# Shaping a nanobody against a Comamonas DUF4375 protein

Target, a DUF4375 domain-containing protein from Comamonas: MTAENSLPEDAVSHEELLDLGARLQQALKNRADPQQPVSQAVTDVMLAAFIARNLHQGGFAQLFFNAQGGYLREMADMLQNVNARNTLNLYERAVRVCLADKPGYQSFLASDFVSDSALKNALHEVSLDYFASGLQFELEAAAQLRLVCQQARIWLRQHSCL

Starting nanobody: QVQLVESGGGLVQAGGSLRLSCAASGRTKNIALMGWFRQAPGKERESVAAINIKSGITHYADSVKGRFTISRDNSKNTVYLQMNSLKPEDTAVYYCAALGMYGSGGYRFQWYWGQGTQVTVSS

Predicted structure:
């Protein structure tokens, strides 16, 4: 992957974010007390990694398909928390596409993802606008995402080292 | 497989103009987006301009708005970047990029990149 070969000094690379998300997921699975609250930073990094991977793979259609109706508000809240305002605007537009056609959205979620549909095509147009505007979530969120990742790494060190 | 071939780079005085071309070949029916990125020495690669191939809607970085124009030919396999009022800060390697959407309904995204063409703007 060559799209991230030169990043701002304070940016979190795509690969770095996905790696941290995977390590956090593993640490959460291995917790001694699953009732212990998870820090907001950990939740935000896992949502950020989920968004970054799915947008890269197949845009908002891939994101919503893999979310299966979950985390819609939580993803919006995370985007606001890391100051990814342009990504949030496009994300909210994509949510409105789904809400404007609830039966199409339910059919899309129940599908094999590969089958053509008007809902998926509308989501792809949002994705094309996102990519055409030069947006990359990690770059837009840069300094704030770096801070959240640092907080999540502290949590990881405290809860995954055995 | 898609190949992108850039042309039109070169040396130009500040205030001058250049026109970059990018021709796509291969499996071009699934290309949904084409655009230009640039990278100056010691700097990050940045988006410059892009065009949605089907709709024709264009996007520009703030640093080039009003000076650069992206367009496409009738075949939708070639895009152009008209660069006017060039500044030394525009000096960079310019890369053509394309986004292909493969599978029924575009379930897999694939990015393609050209080899780059040098643009040098002298004072």
């Amino acid at each position: 992957m060559t799209a991230e070969n030169s990043l701002p000094e304070d940016a979190v690379s795509h690969e770095e974010l996905l790696d941290l998300g995977a390590r956090l997921q593993q640490a959460l699975k291995n917790r001694a007390d699953p009732q212990q609250p998870v820090s907001q930073a950990v939740t935000d990094v896992m949502l950020a990694a989920f968004i970054a991977r799915n947008l890269h793979q197949g845009g908002f259609a891939q994101l919503f398909f893999n979310a299966q109706g979950g985390y819609l508000r939580e993803m919006a809240d995370m985007l606001q928390n890391v100051n990814a305002r342009n990504t949030l605007n496009l994300y909210e537009r994509a949510v409105r596409v789904c809400l404007a056609d609830k039966p199409g959205y339910q059919s899309f979620l129940a599908s094999d993802f590969v089958s053509d549909s008007a809902l998926k095509n509308a989501l792809h147009e949002v994705s094309l606008d996102y990519f055409a505007s030069g947006l990359q979530f990690e770059l837009e969120a840069a300094a704030q995402l770096r801070l959240v990742c640092q907080q999540a790494r502290i949590w990881l060190r405290q809860h995954s080292c055995l | 497989q898609v190949q992108l071939v850039e042309s039109g780079g070169g040396l130009v005085q500040a205030g001058g103009s250049l026109r970059l071309s990018c021709a796509a070949s291969g499996r071009t029916k699934n290309i949904a987006l084409m655009g230009w990125f640039r990278q100056a020495p010691g700097k990050e690669r940045e988006s410059v301009a892009a065009i949605n191939i089907k709709s024709g809607i264009t996007h520009y970085a703030d640093s080039v708005k009003g000076r650069f124009t992206i367009s496409r030919d009738n075949s939708k396999n070639t895009v152009y970047l008209q660069m006017n009022s060039l500044k030394p800060e525009d000096t960079a390697v310019y890369y053509c990029a394309a986004l292909g959407m493969y599978g029924s309904g575009g379930y897999r995204f694939q990015w393609y990149w050209g080899q780059g063409t040098q643009v040098t703007v002298s004072s």

The site is mostly helical, spanning target residues 55–62 and 120–134, with nearby loop residues such as Phe113 and Val114. Both chains are numbered sequentially, without an antibody scheme, and all substitutions are in the binder. Every structure and binding effect described here is computed, not measured.

## The helix around target Phe131

What does L33M do in CDR1, where leucine packs against target Phe131 and Ala132?

Prediction: Affinity falls. Methionine keeps both contacts, but the more flexible chain may fit less snugly.

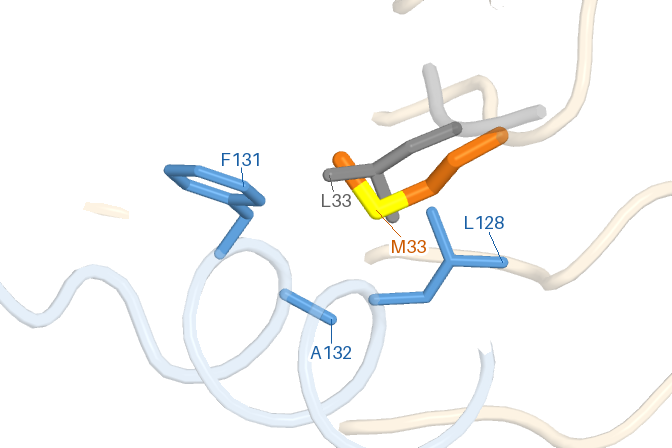
L33M beside target Leu128, Phe131 and Ala132, with the old side chain gray, the new orange and target residues blue. These views use one predicted model apiece and draw its polar contacts as dashes; only those that persist from model to model count as bonds in the text.

How does I57K fare at a CDR2 position with no steady target contact?

Prediction: The effect is positive, and Lys57 joins the running best. It forms a salt bridge with target Asp129, the likely source of the gain.

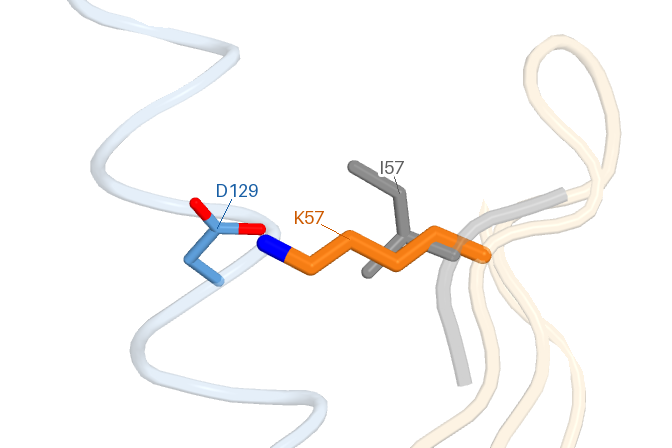
I57K beside target Asp129.

What follows from W111R, replacing a CDR3 ring that rests on target Phe131?

Prediction: Affinity rises, so Arg111 stays. It packs against target His56 and hydrogen-bonds to its backbone, apparently outweighing the lost aromatic contact.

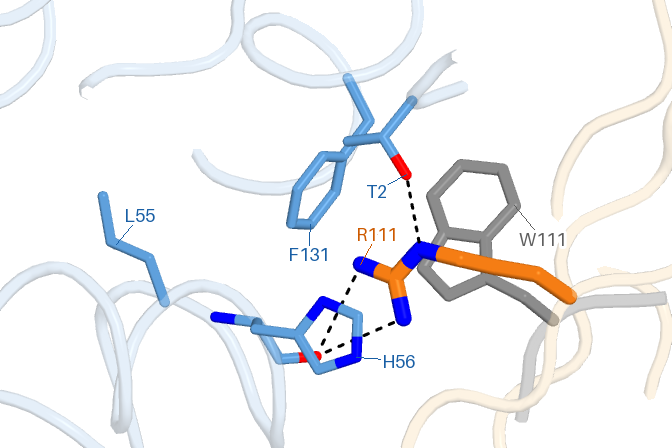
W111R near target Leu55, His56 and Phe131.

## CDR3 and the neighboring loops

What about L33K+S104A+Y107R+F109G? On the target, the outgoing leucine touches Leu128, Phe131 and Ala132; serine, Val114 and Lys120; tyrosine, Phe113 and Val114; and phenylalanine, residues 57–59, Ser127 and Phe131.

Prediction: Affinity falls steeply, and no reliable binding arrangement emerges. Stripping away so much hydrophobic packing is a plausible cause, though no single substitution can be blamed.

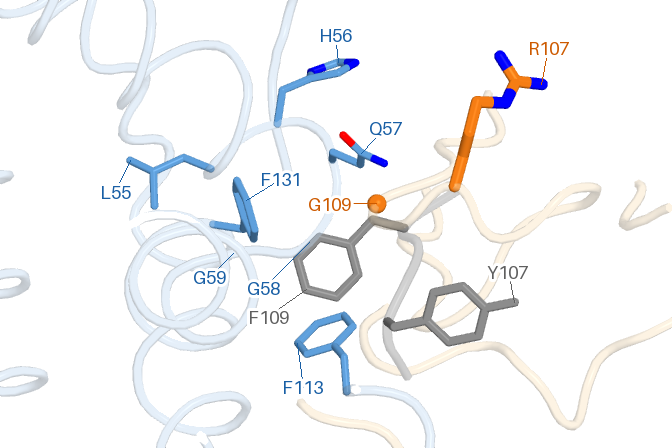
F109G and Y107R overlaid on the earlier pose, near target Gln57, Phe113 and Phe131.

Does F109Y alone matter, adding a hydroxyl to that ring beside target Ser127 and Phe131?

Prediction: Affinity is essentially unchanged, and the running best stands. Tyrosine hydrogen-bonds to target His124, but losses elsewhere in CDR3 may cancel the benefit.

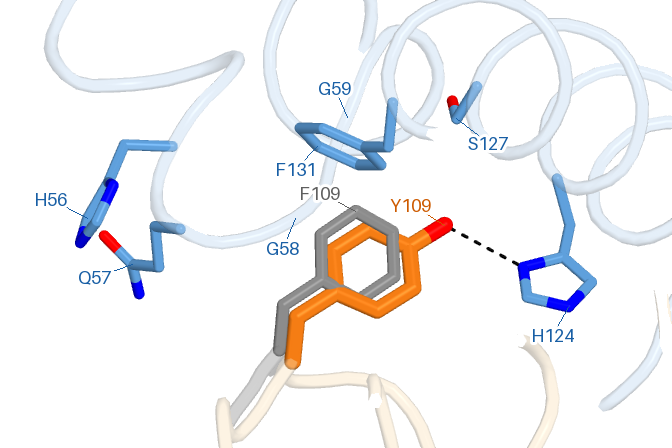
F109Y among target Gly58, His124, Ser127 and Phe131.

How does the same substitution fare within N52Y+G105P+F109Y? Binder Asn52 hydrogen-bonds to target Glu125, and the Gly105 backbone to target Asp116 and His124.

Prediction: Affinity rises, and all three carry forward. Tyr52 packs on target Leu128 and Ala132 and hydrogen-bonds to Asp129, while Pro105 and Tyr109 meet target His124. Since F109Y alone is neutral, the gain probably needs at least one of its companions.

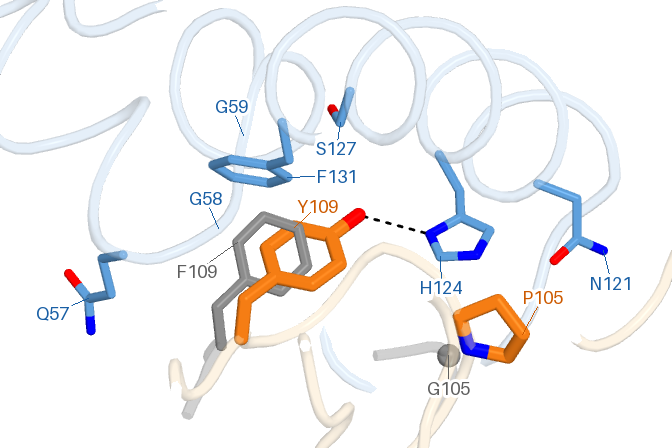
F109Y and G105P near target Asn121, His124 and Phe131.

What happens with N30G, at a CDR1 asparagine lacking steady contact with the target?

Prediction: The effect is negative. Glycine makes no lasting contact either, so any cause is probably indirect, perhaps a looser loop.

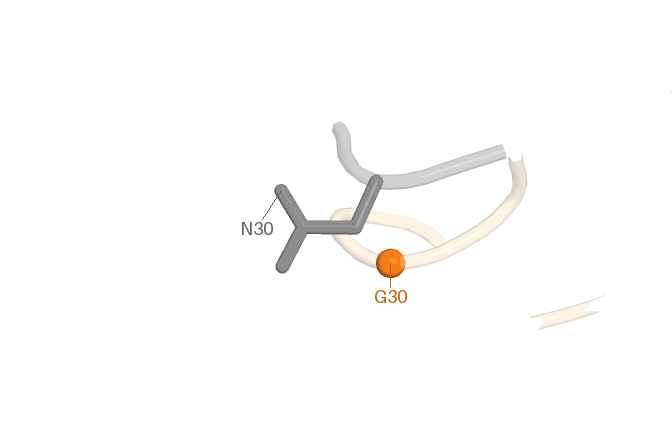
N30G, with no target residue close enough to draw.

## The surface from target Phe113 to Ser133

What does A50P+Y52H+L99D do? Binder Ala50 touches target Ala132, Tyr52 spans target Leu128, Asp129 and Ala132, and Leu99 lies against target Phe131.

Prediction: The effect is strongly negative, with no dependable pose. Proline may distort its strand, and aspartate would put charge against a hydrophobic ring, but these possibilities cannot be separated.

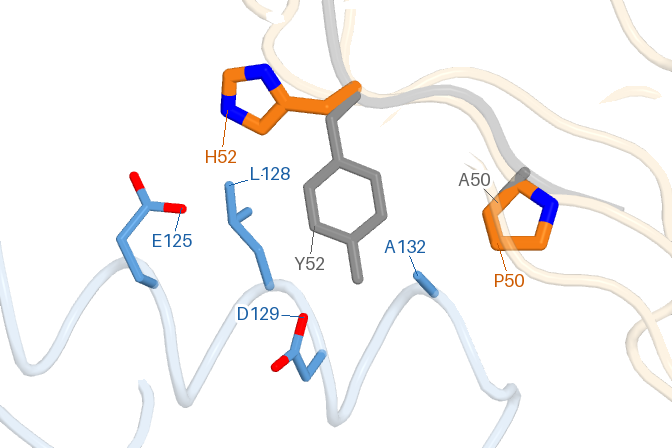
Y52H and A50P overlaid on the earlier pose, near target Leu128, Asp129 and Ala132.

What comes of Y109T, where tyrosine links target residues 57–59 with His124, Ser127 and Phe131?

Prediction: Affinity drops sharply. The binder shifts, and threonine keeps the backbone hydrogen bond to target Gln57 but loses Gly59, His124 and Ser127. It seems too short to bridge the two helices as a ring does.

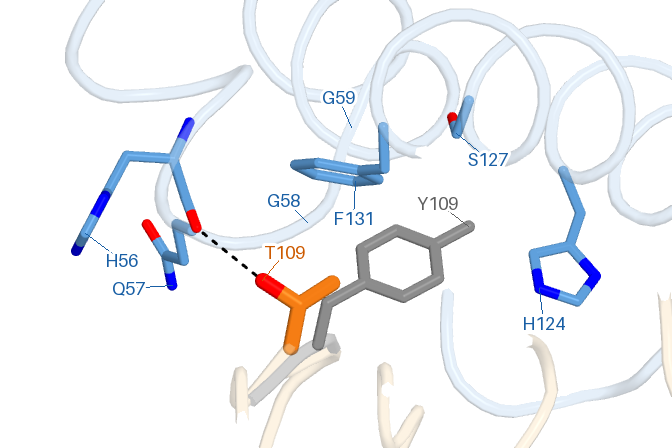
Y109T among target Gln57, His124, Ser127 and Phe131.

And H59S+S104W+Y107V+R108Q? On the target, histidine contacts Ala132 and Ser133; serine, Val114, Asp116 and Lys120; tyrosine, Phe113 and Val114; and arginine, Gln57.

Prediction: There is a large fall in affinity. All four replacements merely graze the target, suggesting a shared loss of fit.

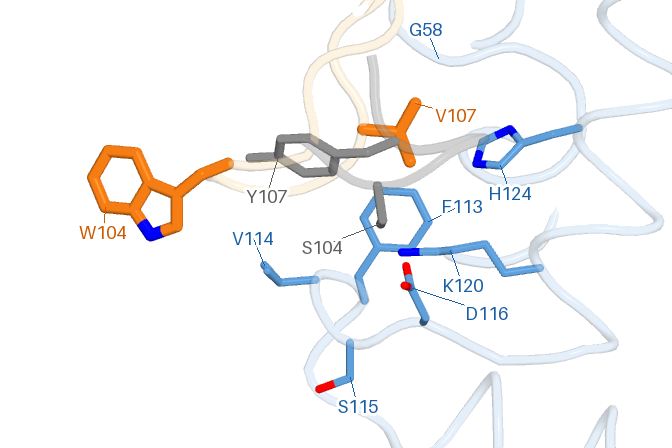
Y107V and S104W near target Phe113, Val114 and Lys120.

What is the effect of Y107F, removing the hydroxyl from the ring against target Phe113 and Val114?

Prediction: It is negative. The ring moves to target Lys120 and His124, and binder Gly106, Arg108 and Arg111 lose contacts. The hydroxyl may help orient the loop.

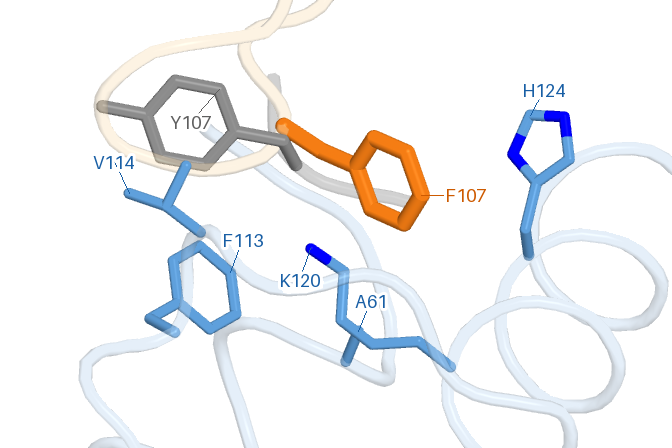
Y107F near target Phe113, Val114, Lys120 and His124.

How does L33N affect the position facing target Leu128, Phe131 and Ala132?

Prediction: Affinity falls a long way, leaving no trustworthy pose. Asparagine is close to leucine in size, so its polarity probably clashes with this hydrophobic patch.

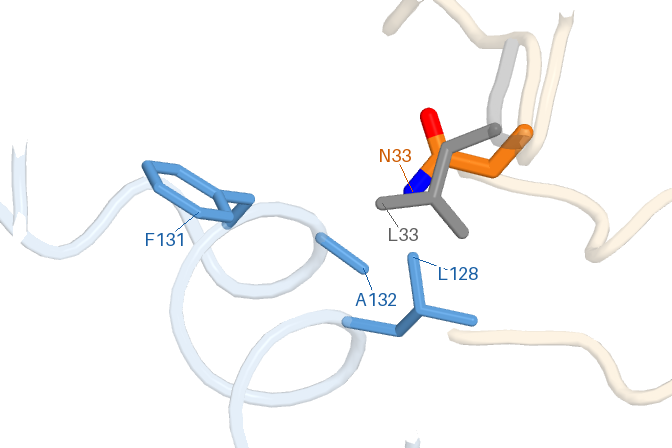
L33N beside target Leu128, Phe131 and Ala132.

What does Y107K+R108H+Y109R bring? Binder Tyr107 touches target Phe113 and Val114, Arg108 touches target Gln57, and Tyr109 lies between the target helices.

Prediction: A strongly negative effect. The pose moves, and although His108 retains target Gln57, Lys107 hardly engages and Arg109 loses target His124, Ser127 and Phe131. Flexible, charged chains appear to be poor stand-ins for these rings.

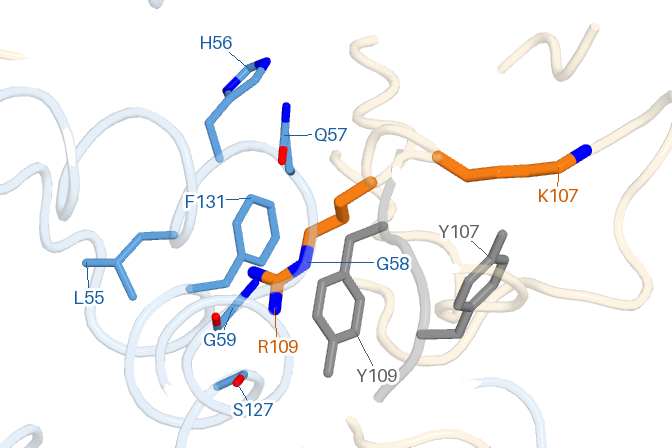
Y109R and Y107K near target Gln57, Gly58 and Phe131.

## Around target His124 and Leu128

How does A32F+Y52L+H59Y+L99Y fare? On the target, alanine brushes His124 and Leu128; tyrosine contacts Leu128, Asp129 and Ala132; histidine, Ala132 and Ser133; and leucine, Phe131.

Prediction: Affinity falls markedly. All four still touch the target, and Tyr59 takes over the hydrogen bond to target Asp129, so their contacts explain little. Added bulk may unseat CDR3, where Gly106, Tyr109 and Arg111 lose interactions.

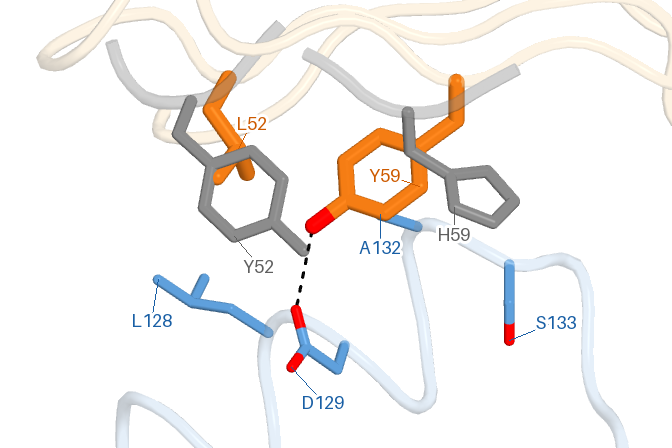
Y52L and H59Y near target Leu128, Asp129 and Ala132.

What about A32V+M101L+G103T+G106N? Binder Ala32 skims target His124 and Leu128, Met101 and the Gly106 backbone contact target His124, and Gly103 has no steady partner.

Prediction: Affinity rises, and all four enter the running best. Val32 packs against target His124 and Leu128, while the other three touch the target only lightly. Better filling or a firmer CDR3 could be responsible, but neither is isolated.

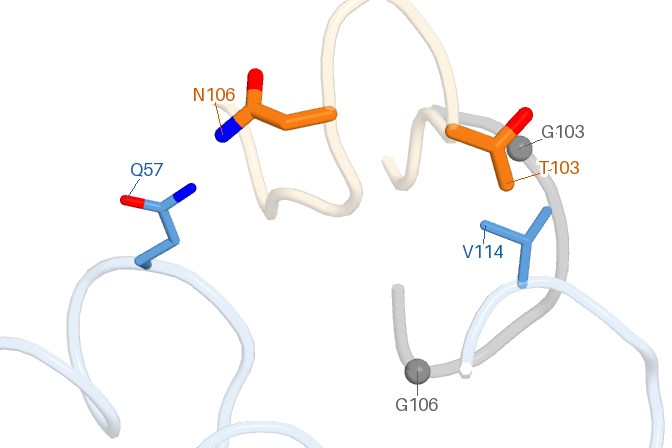
G106N and G103T near target Gln57 and Val114, with the old binder overlaid on the new pose.

## What the target asks of a binder

The best design carries A32V+N52Y+I57K+M101L+G103T+G105P+G106N+Y109 in place of Phe109, together with W111R. Its predicted affinity is far above that of the start, and its interface is modelled with confidence.

Its sequence: QVQLVESGGGLVQAGGSLRLSCAASGRTKNIVLMGWFRQAPGKERESVAAIYIKSGKTHYADSVKGRFTISRDNSKNTVYLQMNSLKPEDTAVYYCAALGLYTSPNYRYQRYWGQGTQVTVSS

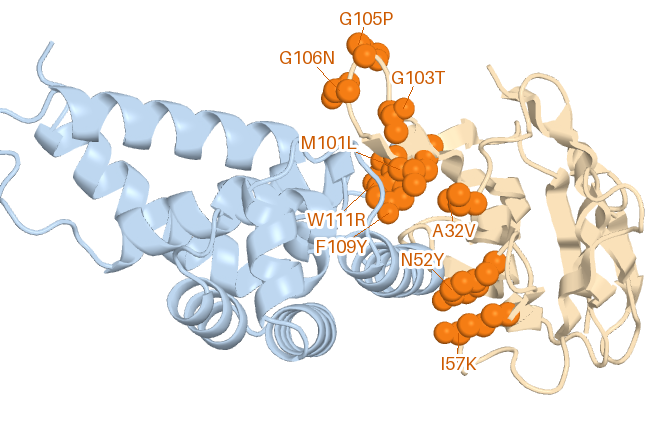
The final complex, target pale blue and binder pale orange, with side chains that differ from the start as orange spheres.

The predictions favor hydrophobic cover over target Leu128, Phe131 and Ala132, led by binder Leu33 and accompanied by Val32, Ala50, Tyr52 and Leu99, whose individual shares are unresolved. They favor an aromatic ring at binder position 109 between the target helices, and tyrosine over phenylalanine at 107. Around this core, binder Lys57 supplies a positive charge for target Asp129, and Arg111 a hydrogen-bond donor for the backbone of target His56.

They disfavor methionine and especially asparagine at binder position 33, a short side chain at 109, and glycine at 30. Combinations that put charge in place of core hydrophobic residues, or crowd in several new rings, also lower predicted affinity.